How does a small protein grip a surface crowded with negative charge? This site on pilus assembly protein HicB mixes aspartates and glutamates with a few nonpolar side chains and exposed loop backbone. Any polar group that a binder covers gives up contact with water, and the interface has to repay that cost.

The target sequence: MAKRILVTIEFGEDGTYSCYSEQPIGDYALIDGDGASVAEAKKDFLNAVEECRQAHPDDTRYSNLAFEYKYDLRSFFNYFNFLNVTEIAKRAGVNPSLMRQYTSGVKTAGETTYKKLSSCISQIKSELQTASF

The starting design, a 72-residue minibinder: SVEELFEEVGIPFRFRAFRIIYRNGERHPLSREQILRSIIQQATRKLKRASPEEREELRRQLERAQRKLEEV

Predicted starting complex, target first:
Amino acid sequence: MAKRILVTIEFGEDGTYSCYSEQPIGDYALIDGDGASVAEAKKDFLNAVEECRQAHPDDTRYSNLAFEYKYDLRSFFNYFNFLNVTEIAKRAGVNPSLMRQYTSGVKTAGETTYKKLSSCISQIKSELQTASF
Amino acid sequence: SVEELFEEVGIPFRFRAFRIIYRNGERHPLSREQILRSIIQQATRKLKRASPEEREELRRQLERAQRKLEEV
Repeated sequence: MAKRILVTIEFGEDGTYSCYSEQPIGDYALIDGDGASVAEAKKDFLNAVEECRQAHPDDTRYSNLAFEYKYDLRSFFNYFNFLNVTEIAKRAGVNPSLMRQYTSGVKTAGETTYKKLSSCISQIKSELQTASF
Repeated sequence: SVEELFEEVGIPFRFRAFRIIYRNGERHPLSREQILRSIIQQATRKLKRASPEEREELRRQLERAQRKLEEV
């Protein structure tokens, strides 16, 4: 049975993503990955975990791990502070009241909410790319 | 403390990954070795992608952290 590790993804002030364990793993205070996208940060995090495992090959604390990903929407919308959070929530099919909890940091978003928002943002990017003033 | 180790190694608290180590220390007991190994891992990984300007400071931070880990 896999040990469950809570892993947070957040958007940094430098415009990059960080993916990090919310707790120590073995001999490390945290394991962390970075990337230009959520997918890249997750991949880099998993690579960092594998590097730790290979550095400690007989240590079972680095094996049989299952990661539960959470998304810090507060960091993203603080960076993109010109976006109307309520209108994005409506467009993405996320309850606006719940969305405010995510952007205030009271709650962190799971995969389902992340996918809805990611899809919504992707559609907005596509529409803006063809829009003209 | 986590803060004291960061100062000894020369890591400013404003780096996001290192702020997370500090926060984890408030939630979980962290040993000196756990903190240093994370610093070393992060510096090693950042060094692979560092600009020439960043590379020298990262190398110094890495060397200081490695020396601290080896102390008796």

The structures here are models, and every effect on binding is a computed judgment of the modelled interface rather than a measurement. The binder meets the target through its second and third helices and the loop between them. Each variant makes one swap in the current lead, the best design so far, and is compared with it.

What happens with aspartate in place of Ser38, in the binder's third helix?

Result: The variant is predicted to bind far worse. Serine hydrogen-bonds to the backbone of the target's Ala29 and Leu30, whereas with aspartate the binder cannot be placed reliably. Pressing a charge against that backbone may be costly.

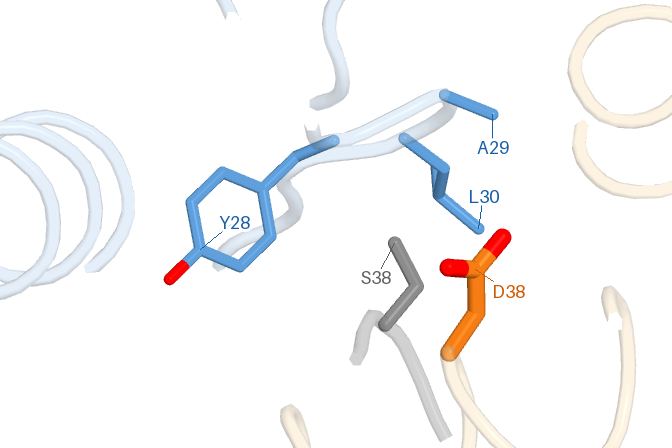
Aspartate (orange) in place of the binder's Ser38 (gray), with the target's Tyr28, Ala29 and Leu30 in blue. The close-ups each come from a single predicted structure, whose polar contacts are dashed; the description keeps to bonds found in a majority of the models.

How does serine fare in place of Gln34, a turn earlier in the same helix?

Result: Predicted binding is about the same, and the swap is not kept. Glutamine lies against target residues Asp27 to Ala29 and hydrogen-bonds to the Gly26 backbone. Serine retains only the Ala29 contact, including a hydrogen bond between the main chains, which suggests that the long side chain is dispensable.

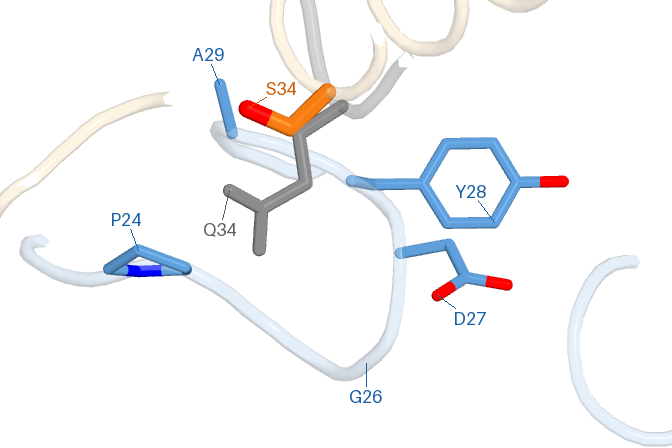
Serine in place of Gln34, beside target Pro24 and Gly26 to Ala29.

What does leucine do in place of His28, in the binder's connecting loop?

Result: The swap is computed to be favorable, and this variant becomes the current lead. Histidine hydrogen-bonds to the target's Glu22 backbone and rests against Gln23 and Pro24, while leucine only grazes them. Elsewhere, the binder's Arg27 and Gln42 gain hydrogen bonds to the target backbone at Glu22 and Asp32, respectively, and its Asn24 loses one to Ala29. The benefit may come from how the rest of the binder settles.

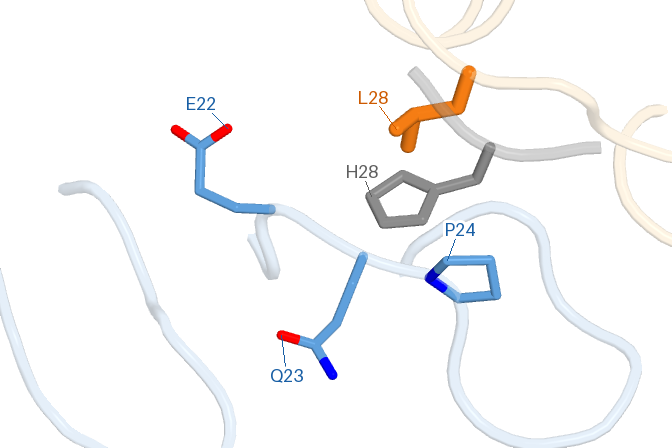
Leucine in place of His28, with target Glu22, Gln23 and Pro24.

What about tyrosine in place of Arg16, in the binder's second helix?

Result: This variant is predicted to bind worse. Arginine forms a salt bridge with the target's Asp14 and hydrogen bonds with Thr16 and Ser18. Tyrosine instead hydrogen-bonds to target Glu10 and leans on Ser18 and Tyr20, while the binder's Arg19 and Arg23 lose salt bridges. The ring's contacts apparently cannot replace the charge pairing.

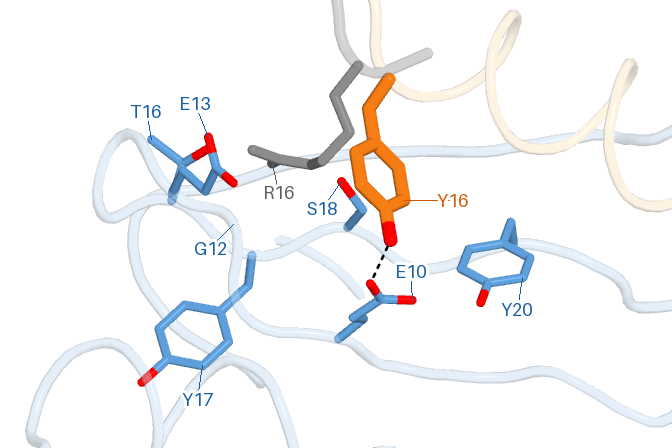
Tyrosine in place of Arg16, near target Glu10, Thr16, Ser18 and Tyr20.

How does the binder respond to valine in place of Gln34?

Result: The swap is computed to be strongly unfavorable. Valine still touches the target's Asp27 and Tyr28, but loses the main-chain hydrogen bond to Ala29 that both glutamine and serine allow. Valine branches close to its own backbone, which may distort the helix or hold the chains apart.

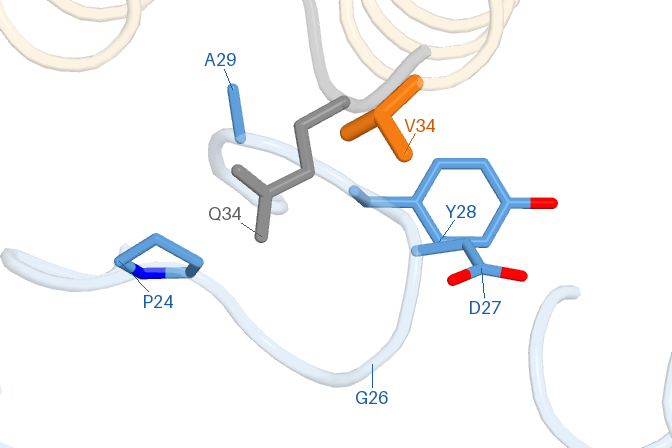
Valine in place of Gln34, beside target Pro24 and Gly26 to Ala29.

And alanine in place of the binder's Gln34?

Result: Predicted binding hardly changes, and glutamine stays. Alanine gives up most of glutamine's contacts with the target loop, but still sits against Ala29 and preserves the main-chain hydrogen bond. Together with serine and valine, this suggests that close backbone approach matters more here than side-chain reach.

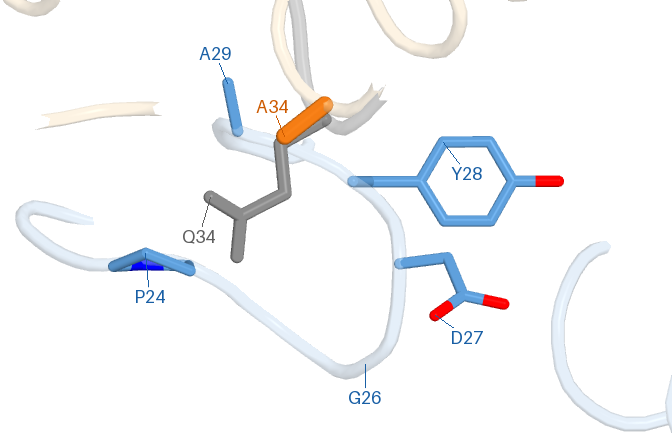
Alanine in place of Gln34, beside target Pro24 and Gly26 to Ala29.

What comes of phenylalanine in place of Gln41, in the binder's third helix?

Result: The swap is computed to be roughly neutral and is set aside. In the current lead, glutamine touches only the target's Tyr28. The ring also reaches Ala48, Glu51 and Cys52, while the binder's Arg45 loses its hydrogen bond to the target's Asp44 backbone. Gains and losses may cancel.

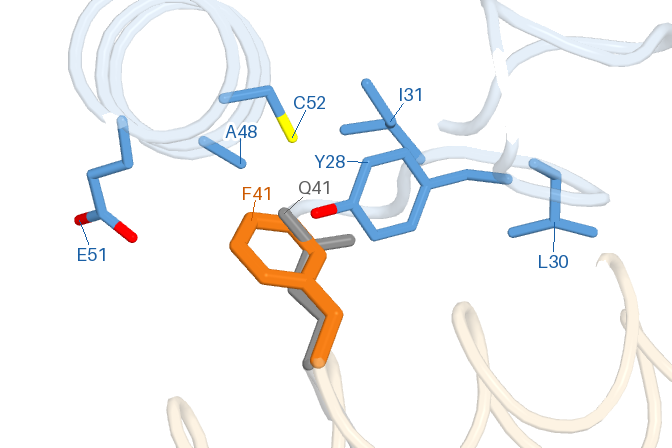
Phenylalanine in place of Gln41, with target Tyr28, Ala48, Glu51 and Cys52.

How does histidine do in place of Arg23, in the binder's second helix?

Result: The variant is predicted to bind worse. Arginine pairs with the target's Glu10 and hydrogen-bonds to Tyr20, whereas histidine finds no lasting partner. Being shorter and mostly uncharged, it probably lacks both the reach and the attraction for this strand surface.

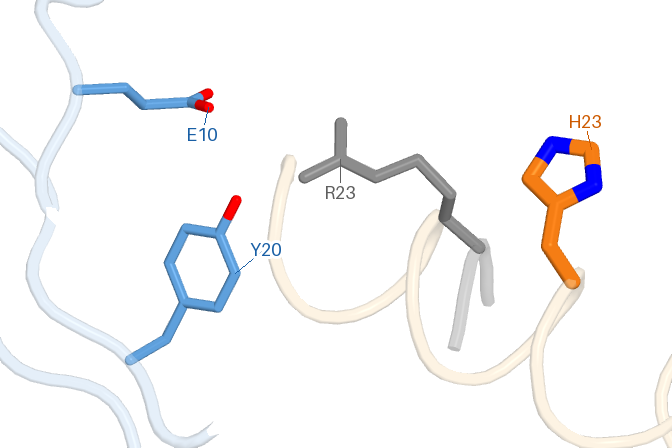
Histidine in place of Arg23, with target Glu10 and Tyr20.

What is the effect of glutamate in place of Arg37, in the binder's third helix?

Result: Predicted binding is much worse. Arginine lies along the target's Asp27 and Tyr28, and with glutamate the model finds no dependable arrangement of the complex. Repulsion from Asp27 and the generally acidic surface is a plausible cause, though there are no new contacts to inspect.

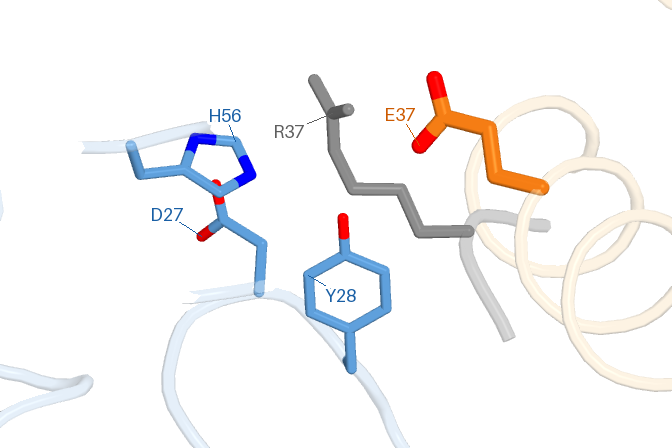
Glutamate in place of Arg37, with target Asp27, Tyr28 and His56.

What about lysine in place of Arg45, farther along that helix?

Result: The swap is computed to be highly unfavorable. Arginine bridges the target's Asp44 and Glu51, hydrogen-bonds to the Asp44 backbone and rests on Ala48. Lysine pairs with target Asp34 and Asp44 but drops the other interactions, and the binder's Arg19, Asn24 and Gln42 lose contacts too. In this design, charge alone seems not to replace arginine's broad, forked tip.

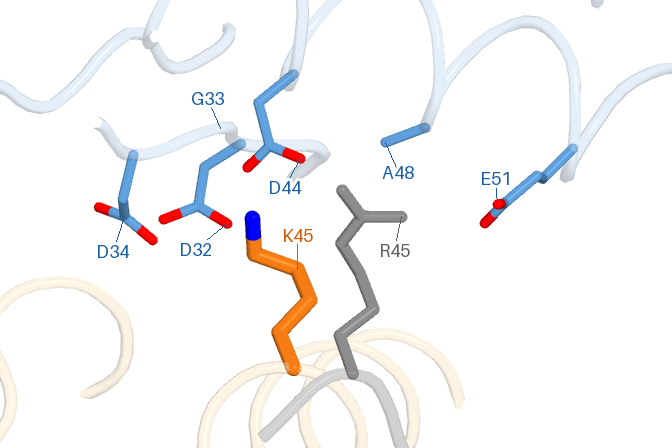
Lysine in place of Arg45, near target Asp34, Asp44, Ala48 and Glu51.

How does leucine fare in place of the binder's Ser38?

Result: This variant is predicted to bind far worse. Leucine touches the target's Leu30, but has no hydroxyl to continue serine's hydrogen bonds to the Ala29 and Leu30 backbone. The binder's Ile21 also loses its contact with target Leu30, suggesting that the added bulk disturbs the surrounding fit.

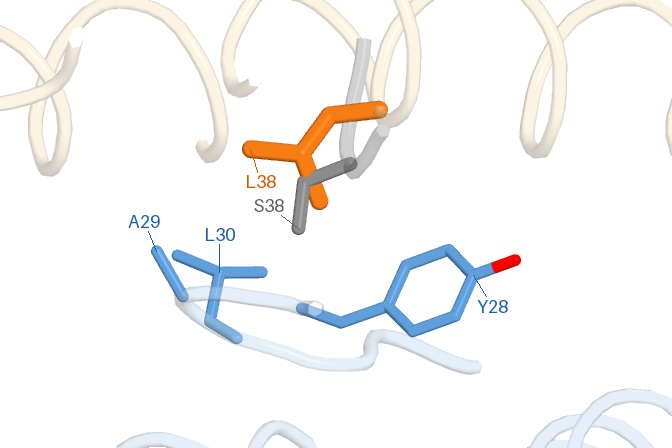
Leucine in place of Ser38, with target Tyr28, Ala29 and Leu30.

What does phenylalanine do in place of the binder's Arg45?

Result: The computed effect is strongly unfavorable. No trustworthy placement of the binder emerges, so the explanation rests on the old contacts. An uncharged ring cannot reproduce arginine's salt bridges to the target's Asp44 and Glu51, and is probably a poor neighbor for those acids.

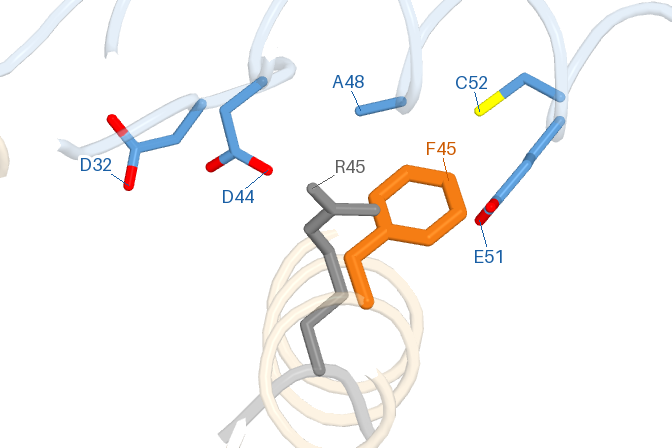
Phenylalanine in place of Arg45, near target Asp44, Ala48 and Glu51.

What happens with valine in place of Asn24, in the binder's second helix?

Result: The variant is predicted to bind better and becomes the current lead, carrying Leu28 with it. Both asparagine and valine sit against the target's Leu30, so the contacts alone do not explain the gain. Asparagine's hydrogen bond to target Ala29 is already absent in the preceding lead, and a nonpolar side chain may simply be cheaper to bury beside a leucine.

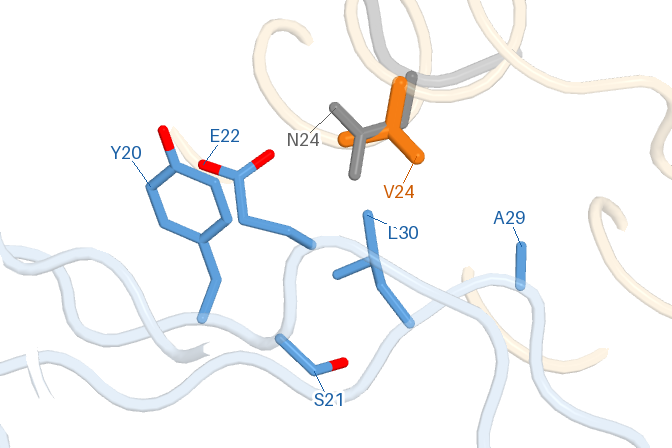
Valine in place of Asn24, near target Tyr20, Ala29 and Leu30.

With Leu28 and Val24 in the binder, how does aspartate fare in place of Ser38?

Result: The swap is computed to be unfavorable, though less severely than in the starting design. Like serine, aspartate hydrogen-bonds to the backbone of target Ala29 and Leu30, and it also presses against these residues and Tyr28. However, the binder's Gln34 loses its contact with target Tyr28 and its main-chain bond to Ala29. The larger, charged group seems to fit at its neighbor's expense.

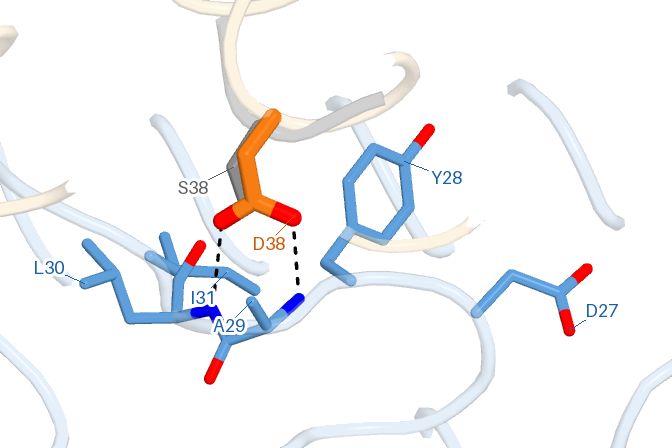
Aspartate in place of Ser38, beside target Asp27 to Ile31.

What about methionine in place of the binder's Gln41?

Result: Predicted binding is essentially unchanged, so the current lead stands. Methionine extends glutamine's contact with target Tyr28 to Ile31, Ala48 and Cys52. Meanwhile, the binder's Arg23 loses its hydrogen bond to target Tyr20 and comes near the target's similarly charged Arg74. As with phenylalanine, touching more surface brings no computed advantage.

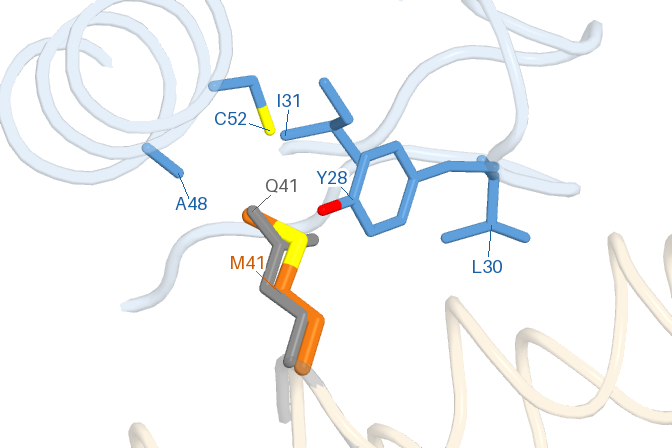
Methionine in place of Gln41, with target Tyr28, Ile31, Ala48 and Cys52.

Now that the binder has Val24, what does lysine do in place of Arg45?

Result: The swap is computed to be about neutral, and arginine is retained. Lysine again pairs with the target's Asp34 and Asp44, giving up Glu51 and Ala48. The binder's Lys46 loses its bridge to target Asp34, but the earlier losses at binder positions 19, 24 and 42 do not recur. The cost of this swap appears to depend on the rest of the interface.

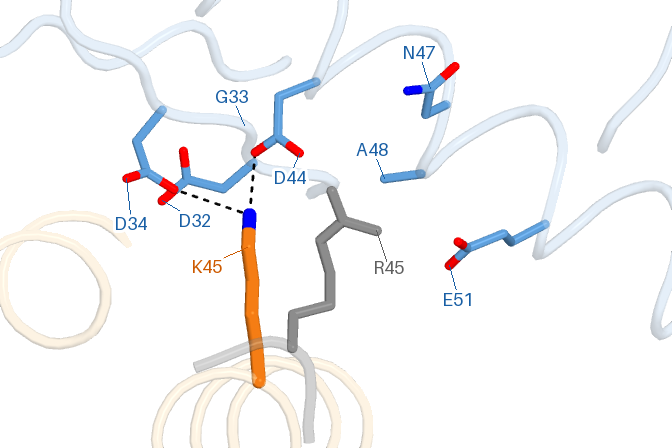
Lysine in place of Arg45, near target Asp34, Asp44, Asn47 and Glu51.

How does alanine do in place of Arg49, in the binder's third helix?

Result: The variant is predicted to bind about equally well and is not adopted. Arginine forms a salt bridge with the target's Asp34, while alanine makes no persistent contact. The binder's Lys46 also pairs with Asp34, which may make Arg49 redundant.

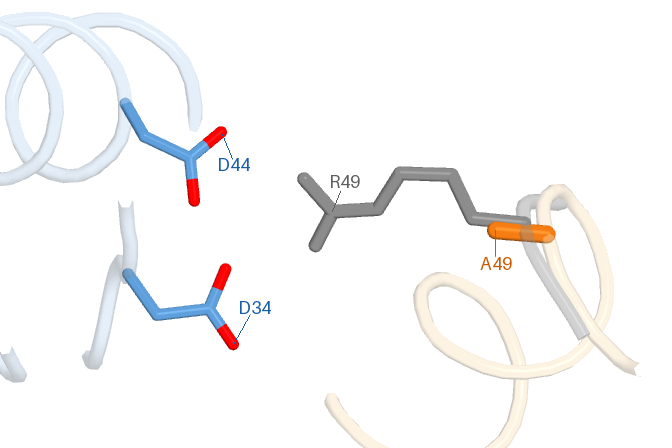
Alanine in place of Arg49, with target Asp34 and Asp44.

The best design overall has leucine in place of His28 and valine in place of Asn24. It is predicted to bind far better than the starting design, and its interface is modelled with confidence.

Its sequence: SVEELFEEVGIPFRFRAFRIIYRVGERLPLSREQILRSIIQQATRKLKRASPEEREELRRQLERAQRKLEEV

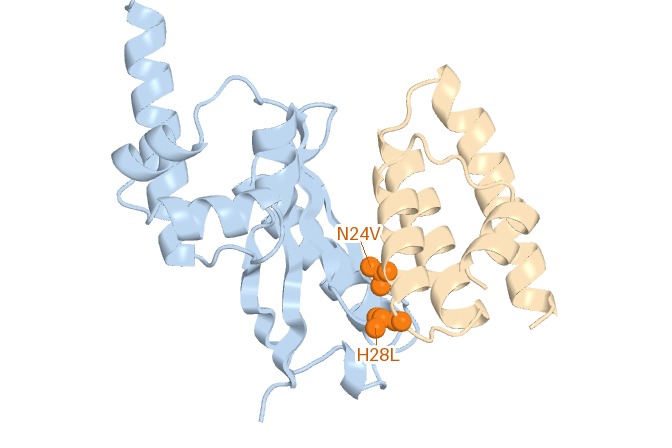
The whole final complex, with the target in pale blue, the binder in pale orange, and the binder's Val24 and Leu28 side chains as orange spheres.

For this target, the predictions favor positive charges around a snug patch at the target's Ala29 and Leu30. On the binder's second helix, they favor arginine at 16 and 23, reaching target Asp14 and Glu10, and valine at 24, joining Ile20 and Ile21 against target Leu30. In the binder's loop, leucine is preferred to histidine at 28, perhaps indirectly.

On the third helix, they favor a small hydrogen-bonding serine at 38 and a residue at 34 that lets the backbones meet, whether glutamine, serine or alanine. Arginine suits 37 and is the most dependable choice at 45, where lysine is tolerated in only one of the two designs tested. Positions 41 and 49 are more forgiving. The changes they argue against are valine at 34, bulk or negative charge at 38, charge reversal at 37, and aromatic rings in place of the arginines at 16, 23 and 45.